User: The target is the W2 domain of eukaryotic translation initiation factor 5 from Dictyostelium discoideum.

Target sequence: EEQDEDDEQEEGQEKESDPVSSISSFLETNPADQELMEKLDSVQEEFGLRSSATSKAAIEALCKNAENTIKFVKTQTALLKKISKRRDGKLGILLGFEELCVKDETLLKSIQGILKNLFDAGILTEENILKWYHQKAKSKVVIKACKDFIAWLETAEEEEEDE

Starting minibinder sequence: QALQRFLKYMGIFRRFTEQMAAAAKAGDEEAFIEAYQKLLNSIEDYLAEVFVELGAQLGVDGEKAEDEFMKLFQ

A model of the two together, with the target as the first chain:
Amino acid sequence: EEQDEDDEQEEGQEKESDPVSSISSFLETNPADQELMEKLDSVQEEFGLRSSATSKAAIEALCKNAENTIKFVKTQTALLKKISKRRDGKLGILLGFEELCVKDETLLKSIQGILKNLFDAGILTEENILKWYHQKAKSKVVIKACKDFIAWLETAEEEEEDE
Amino acid sequence: QALQRFLKYMGIFRRFTEQMAAAAKAGDEEAFIEAYQKLLNSIEDYLAEVFVELGAQLGVDGEKAEDEFMKLFQ
Repeated sequence: EEQDEDDEQEEGQEKESDPVSSISSFLETNPADQELMEKLDSVQEEFGLRSSATSKAAIEALCKNAENTIKFVKTQTALLKKISKRRDGKLGILLGFEELCVKDETLLKSIQGILKNLFDAGILTEENILKWYHQKAKSKVVIKACKDFIAWLETAEEEEEDE
Repeated sequence: QALQRFLKYMGIFRRFTEQMAAAAKAGDEEAFIEAYQKLLNSIEDYLAEVFVELGAQLGVDGEKAEDEFMKLFQ
């Protein structure tokens, strides 16, 4: 019943094999937002990631642990703002949701709503979204799914300039 | 602290250069390129941290300080 033996096998314990798994395992400890930011720094250093890839992995892990990605986006704006302030964090967020939509057809149908929520919350700017859409997005399916939102976004900008 | 940051990043650089050396010894070009990219990403992180700290100490924008520093190594 009582265990008071020294075991020599300690720090050589299993390390996560990829960034998303490492972050996801950490999320099981229910970390505060700042603790998560520090973990992201550690993951970036450990895996030698470019900064956008770290934030992309964070989005993938957070949504994997959440039961409802749409609800996550609506309720976790403070956390998403912290991630967006990391170097290349805004692009990382966009790349993360793009990847999730490639893997989940139900989420793909919601991508325009996700982008609208992120835009309305001030997490992403029009410039961030347009640059991703026109220059960085790689999935043709996701690009097509965003077409109406992008058209709306571009029209709103023109109306402001004309007035 | 500057010394602690330097020592941390020297350890990170060593780890990735050892991975590059192992890949070269194995003749694994893909692994070599991957480790090289990780090293470059880590160097970029180190420099970004250095210039943010220098900017804070000197009361200037760290991004501007980094840009001026890179000009010295053209």

Reply: Every structure and binding outcome here is computed rather than measured.

User: The first mutant is Ile12Leu/Arg15Lys/Gln19Lys, in binder helix 1. Ile12 grazes target Glu45, Arg15 hydrogen-bonds to the backbone of target Glu46, and Gln19 has no lasting target contact. What happens?

Reply: It is predicted to bind far more weakly than the start, which remains the current lead. No reliable pose emerges, so the loss cannot be traced to any one swap.

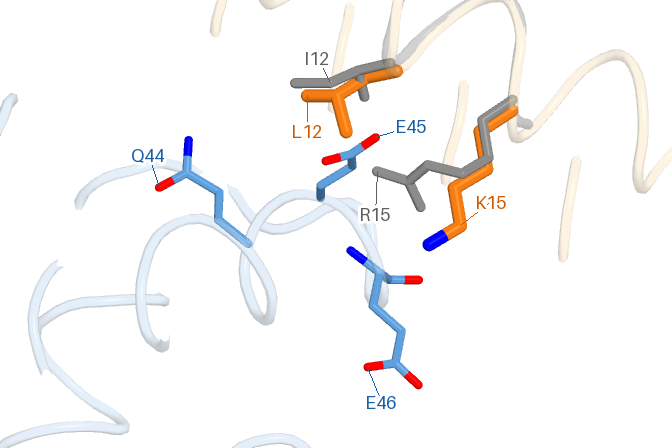
Arg15Lys and Ile12Leu, with old side chains gray, new ones orange, and target Gln44, Glu45 and Glu46 blue. In every panel, a dashed line is a polar contact in that particular model; the discussion ignores those that don't recur across predictions.

User: What about Ala48Gln, in helix 2? The alanine just brushes target Arg87.

Reply: Predicted binding is about the same, so Ala48 stays. Gln48 hydrogen-bonds to Arg87 and rests against it, and binder Glu66 and Asp67 also engage that arginine. Extra contacts with this loop residue apparently add little.

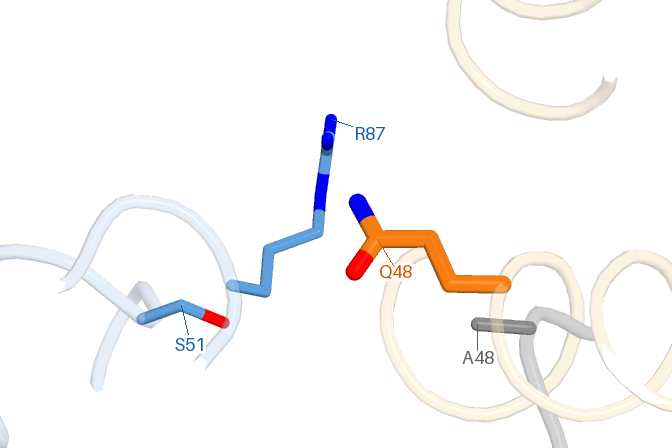
Ala48Gln with target Ser51 and Arg87.

User: And Asn41Asp? From helix 2, Asn41 hydrogen-bonds to the backbone of target Gly48 and lies against Gly48, Leu49 and Arg50.

Reply: This swap is predicted to weaken binding sharply, and is dropped. There is no trustworthy pose. Aspartate keeps the shape but replaces a hydrogen-bond donor with a negative charge, so the target loop probably needs the neutral amide.

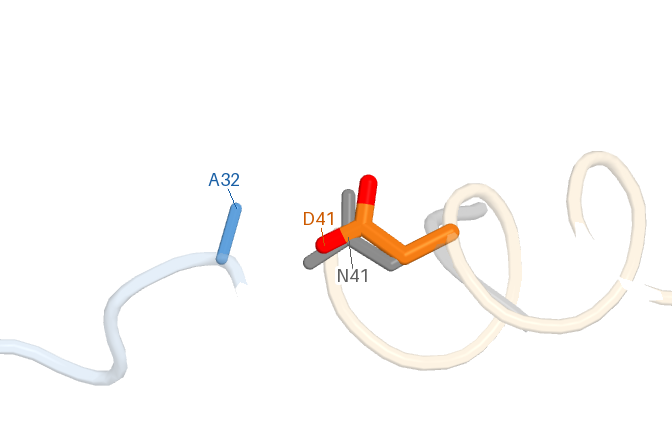
Asn41Asp with target Ala32.

User: Ile12Asn/Asn41Gly/Asp45Thr changes the light touch on target Glu45, that same loop contact, and binder Asp45, which hydrogen-bonds to target Gln44 and forms a salt bridge with Arg87. How does it fare?

Reply: Much weaker binding is predicted, and the start stays ahead. The new contacts are unknown. Glycine removes the amide and tends to destabilize helices, but any of the swaps could contribute.

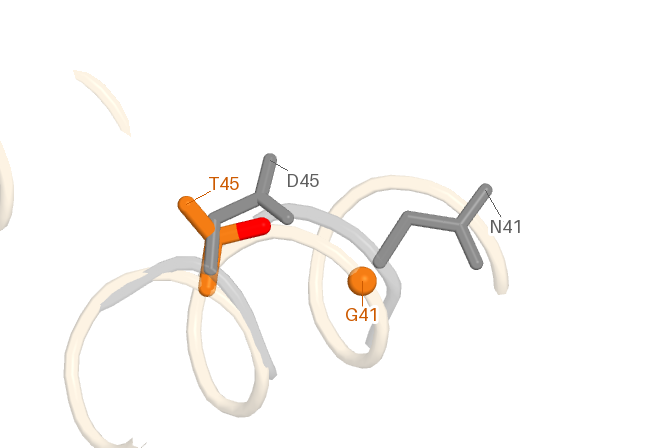
The binder swaps Asn41Gly and Asp45Thr.

User: Consider Arg15Lys/Ile43Thr/Asp45Asn. Arg15 meets the backbone of target Glu46, Ile43 in helix 2 has no regular target partner, and Asp45 holds target Gln44 and Arg87.

Reply: This mutant is predicted to bind far more tightly and becomes the current lead. Lys15 keeps the backbone bond and Thr43 stays off the target, while Asn45 hydrogen-bonds to target Ser51 and the Leu49 backbone. Binder Ala48 settles against target Arg87, and binder Glu49 no longer sits near the like-charged target Glu45. A neutral amide at binder position 45 plausibly suits this loop and its acidic neighbors, though that swap is not isolated.

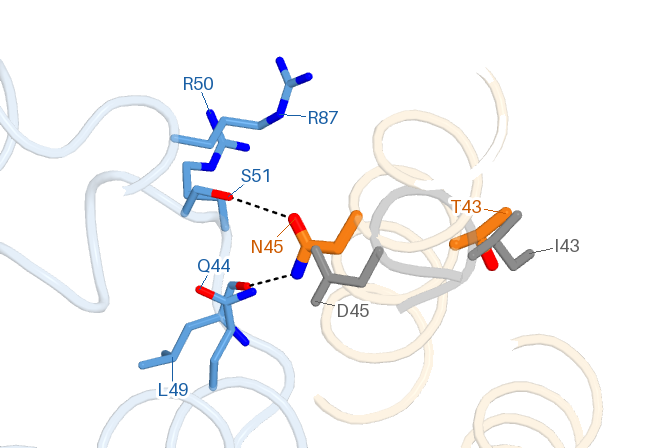
Asp45Asn and Ile43Thr with target Gln44, Leu49, Arg50, Ser51 and Arg87.

User: What does Met10Leu/Gly11Thr/Ala48Leu do? Met10 and Gly11 in helix 1 lack stable target contacts, and Ala48 leans on target Arg87.

Reply: It is predicted to weaken binding and is set aside. Leu48 still meets Arg87, which gains a salt bridge with binder Glu44, while binder Glu18 comes near target Glu1. That repulsion might contribute, but the contacts give no clear explanation.

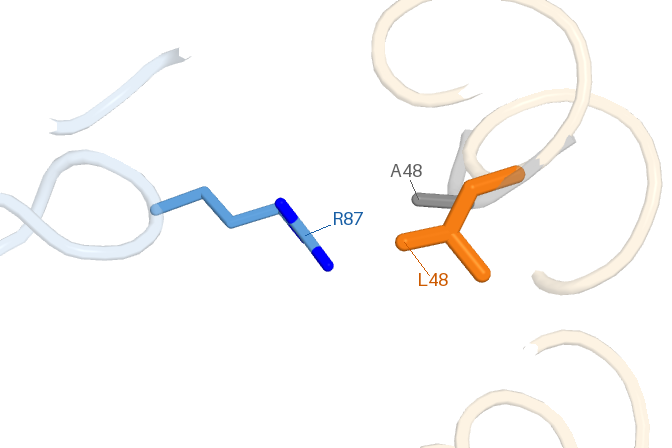
Ala48Leu with target Arg87.

User: How about Asn41Leu/Asn45Tyr/Ala48Glu? On the target, Asn41 bonds to Gly48, Asn45 bonds to Leu49 and Ser51, and Ala48 touches Arg87.

Reply: Binding is predicted to weaken greatly, so the current lead stands. The binder finds no convincing placement. Losing both amides may release the loop, although the added charge could matter too.

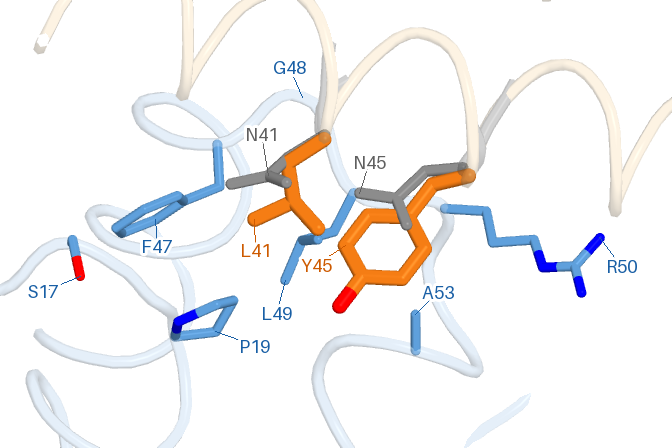
Asn45Tyr and Asn41Leu with target residues including Phe47, Gly48, Leu49 and Arg50.

User: And Lys38Asp? This helix 2 lysine lies across target Phe47 and Gly48.

Reply: The mutant is predicted to bind much more weakly, and Lys38 stays. No dependable complex is modelled. Aspartate probably lacks the reach for that packing and brings negative charge toward an already acidic stretch.

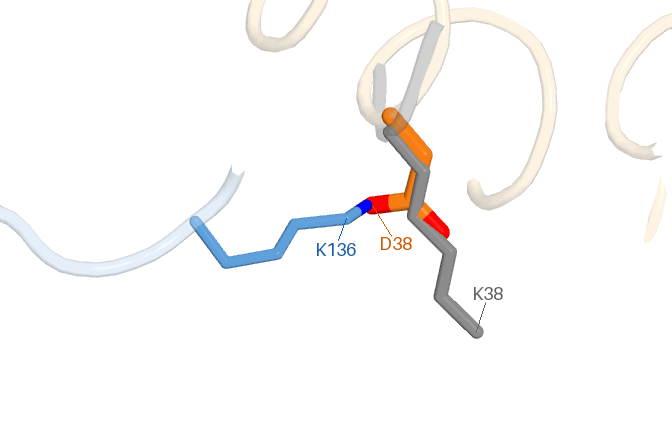
Lys38Asp with target Lys136.

User: Take Lys15Val/Lys38Ser/Asn45His. On the target, Lys15 bonds to Glu46, Lys38 covers Phe47 and Gly48, and Asn45 bonds to Leu49 and Ser51.

Reply: Together these swaps are predicted to weaken binding severely, and none is kept. The pose is too uncertain to read. Shortening residue 38 may again cost packing, but its share is unknown.

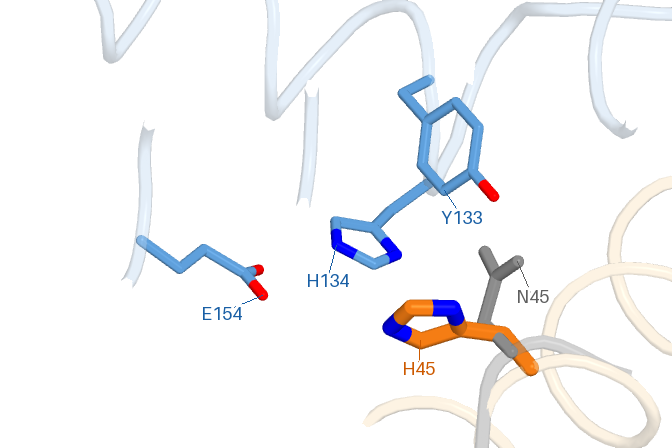
Asn45His with target Tyr133, His134 and Glu154.

User: What about Lys15Ile alone, at the residue that bonds to the backbone of target Glu46?

Reply: Predicted binding hardly moves, and the current lead keeps lysine. Ile15 makes no persistent target contact, while binder Glu63 gains a salt bridge with target Arg87. The backbone bond seems dispensable, or its loss is offset.

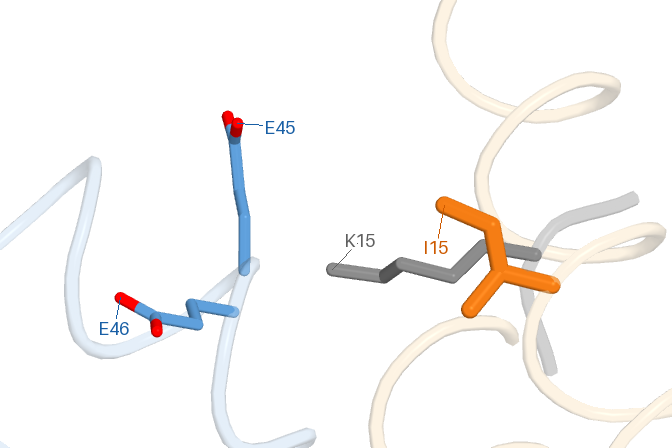
Lys15Ile with target Glu45 and Glu46.

User: Next is Gln37Trp/Lys38Gln/Asn41Met, all in helix 2. Gln37 skims target Arg50, Lys38 rests on target Phe47 and Gly48, and Asn41 holds the loop from Gly48 to Arg50.

Reply: It is predicted to bind far more weakly and is dropped. No credible pose appears. Methionine cannot donate asparagine's hydrogen bond, a possible cause that cannot be separated from the other swaps.

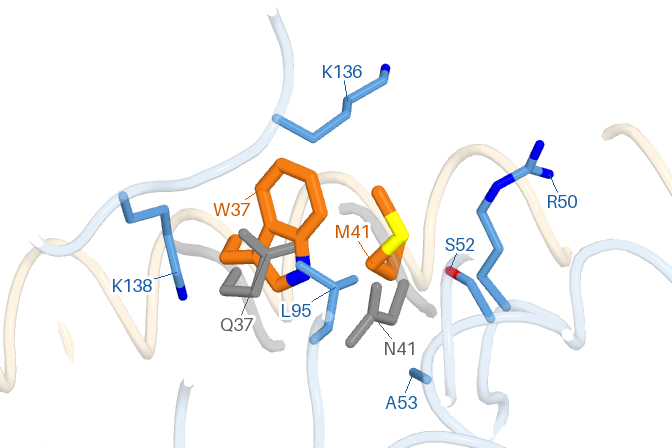
Asn41Met and Gln37Trp with target residues including Arg50, Ser52 and Ala53.

User: Does Leu47Met matter? This helix 2 leucine has no consistent target contact.

Reply: Binding is predicted to be essentially unchanged, so leucine stays. Met47 does not engage the target either. The salt bridge from binder Glu63 to target Arg87 appears again, without evident benefit.

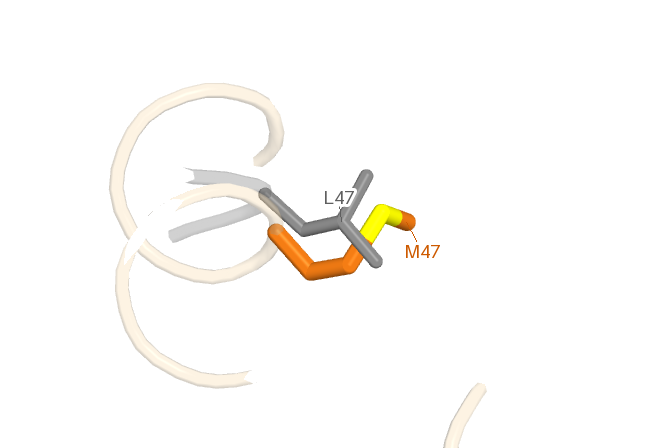
The binder swap Leu47Met.

User: And Lys15Arg/Ile33Leu/Glu66Phe? Lys15 bonds to the backbone of target Glu46, while Ile33 in helix 2 and Glu66 in helix 3 have no lasting target partners.

Reply: These swaps are predicted to strengthen binding, and all enter the current lead. Arg15 bonds to the backbones of target Glu45 and Glu46, and binder Glu63 pairs with target Arg87. Leu33 and Phe66 stay off the target. Arginine's broad set of donors may suit the end of this target helix, though the other swaps could act indirectly.

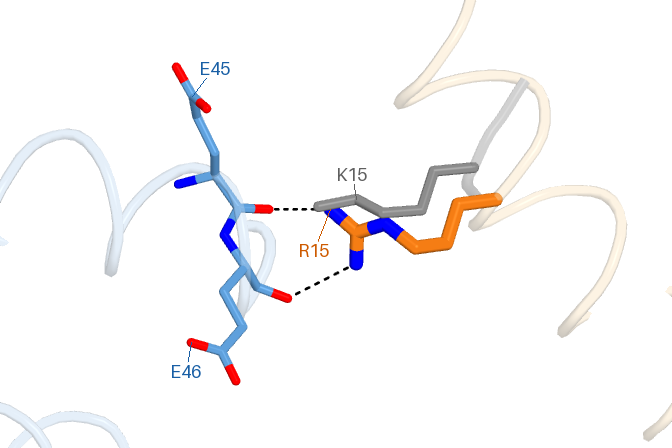
Lys15Arg with target Glu45 and Glu46.

User: What happens with Lys38Trp, at the lysine lying on target Phe47 and Gly48?

Reply: It is predicted to bind more weakly, though with some doubt, and is not kept. The binder adopts a different pose, with Trp38 against target Asp18, Pro19, Val20 and Leu49. The bulky ring may not fit where the slender lysine does.

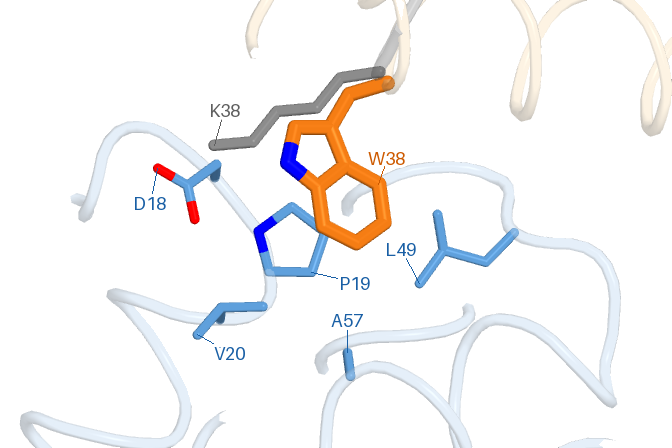
Lys38Trp with target Asp18, Pro19, Val20, Leu49 and Ala57.

User: How does Tyr36Arg fare? Tyr36, in helix 2, makes no regular target contact.

Reply: Weaker binding is predicted, so tyrosine stays. Arg36 also misses the target, but contacts shift elsewhere. Binder Tyr46 meets target Gln44 and Glu45, and Arg15 presses on target Glu46, while binder Ala48 and Glu63 lose target Arg87. Perhaps the tyrosine helps position the binder's helices.

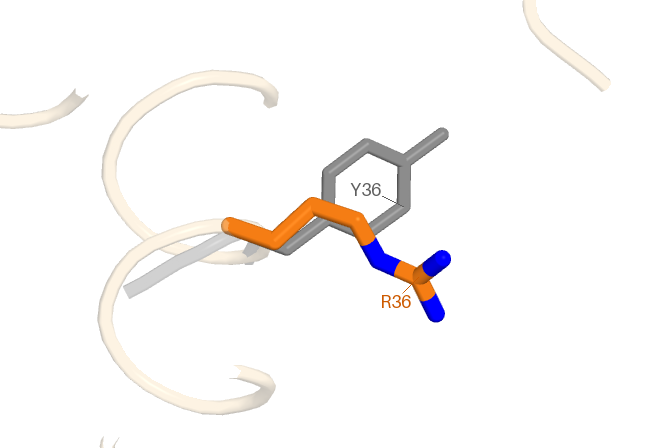
The binder swap Tyr36Arg.

User: What about Phe13Ile/Gln19Glu/Val52Glu? The first two sit in helix 1 and the third in helix 2, all without stable target contacts.

Reply: Predicted binding stays about level, and the current lead is unchanged. Glu52 lies against target Arg87 in a salt bridge, and the Ala48 backbone bonds to that arginine too. However, binder Glu63 loses its bridge, and binder Lys8 loses its packing against target Glu45. The gains and losses may cancel.

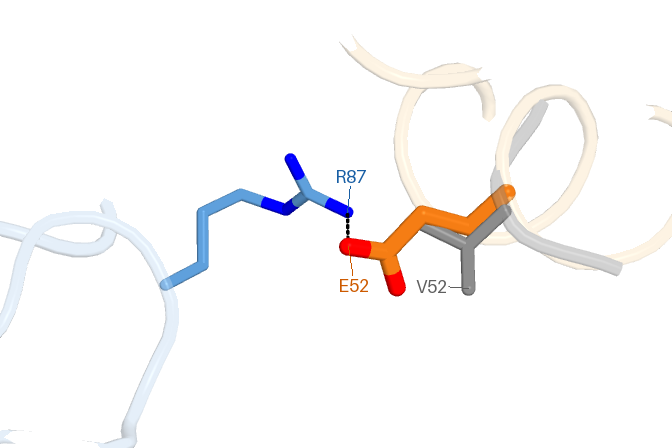
Val52Glu with target Arg87.

User: Consider Arg15Asn/Asn41Trp/Asn45His. All three currently bond to the target backbone: Arg15 at Glu45 and Glu46, Asn41 at Gly48, and Asn45 at Leu49.

Reply: The combination is predicted to weaken binding drastically and is discarded. It yields no reliable pose. Rings in place of the small amides may crowd the loop, though no swap can be singled out.

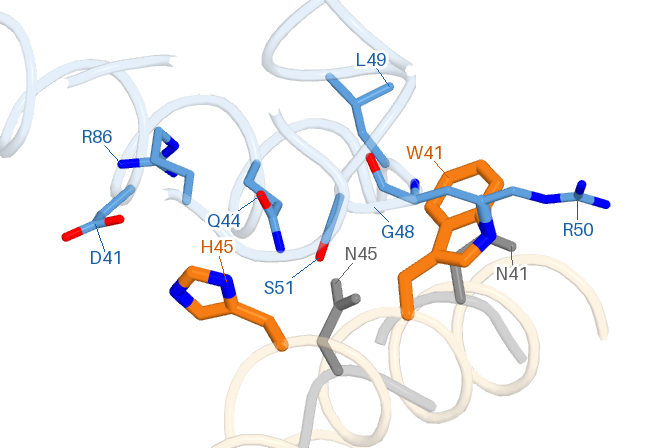
Asn41Trp and Asn45His with target residues including Gln44, Gly48, Leu49, Arg50 and Ser51.

User: And Thr43Ile? Thr43, in helix 2, has no persistent target contact.

Reply: This mutant is predicted to bind more tightly and becomes the current lead. The restored Ile43 stays off the target too, so contacts do not explain the gain. Isoleucine is more hydrophobic and better suited to a helix, which may steady the fold.

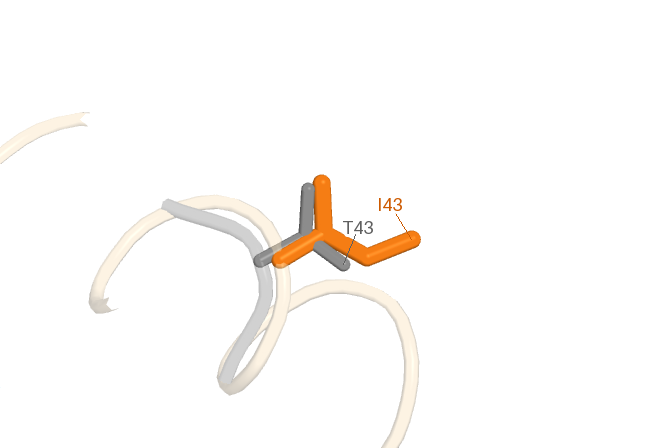
The binder swap Thr43Ile.

User: Which design ranks best overall?

Reply: That one, which differs from the start by Ile33Leu/Asp45Asn/Glu66Phe. It is predicted to bind far more tightly than the start, with a confidently modelled interface.

Its sequence: QALQRFLKYMGIFRRFTEQMAAAAKAGDEEAFLEAYQKLLNSIENYLAEVFVELGAQLGVDGEKAFDEFMKLFQ

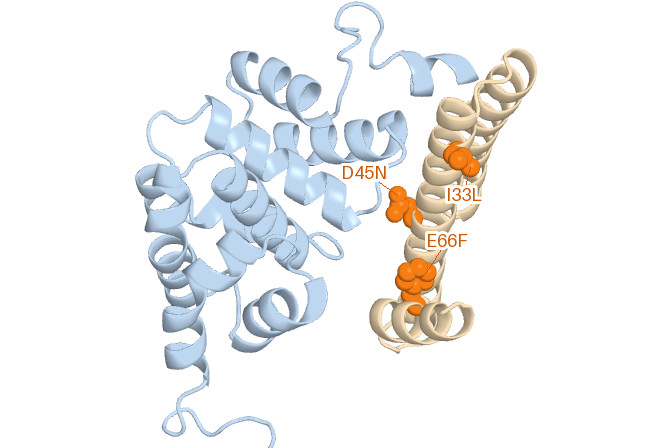
The final complex, with the target pale blue, the binder pale orange, and side chains that differ from the start as orange spheres.

User: What does this target want from a binder?

Reply: The predictions favor small neutral amides on helix 2 that hydrogen-bond to the target's loop backbone: Asn41 to Gly48, and Asn45 to Leu49. The case is strongest for Asn41, since position 45 only changes alongside others. They also favor a long, slender lysine at binder position 38, across target Phe47 and Gly48.

From helix 1, Lys8 forms a salt bridge with target Glu45, Ile12 rests against it, and Phe16 covers target Gly48, though none is varied alone. Arg15 adds backbone bonds at a more tolerant position. Back on helix 2, Glu44 pairs with target Arg50, and a small Ala48 suffices against target Arg87. Away from the interface, Tyr36 and Ile43 are preferred, possibly to support the fold.

The predictions argue against aspartate at binder positions 38 and 41, and probably against bulky replacements at 38, 41 and 45. Extra contacts with target Arg87 bring no dependable gain in predicted binding.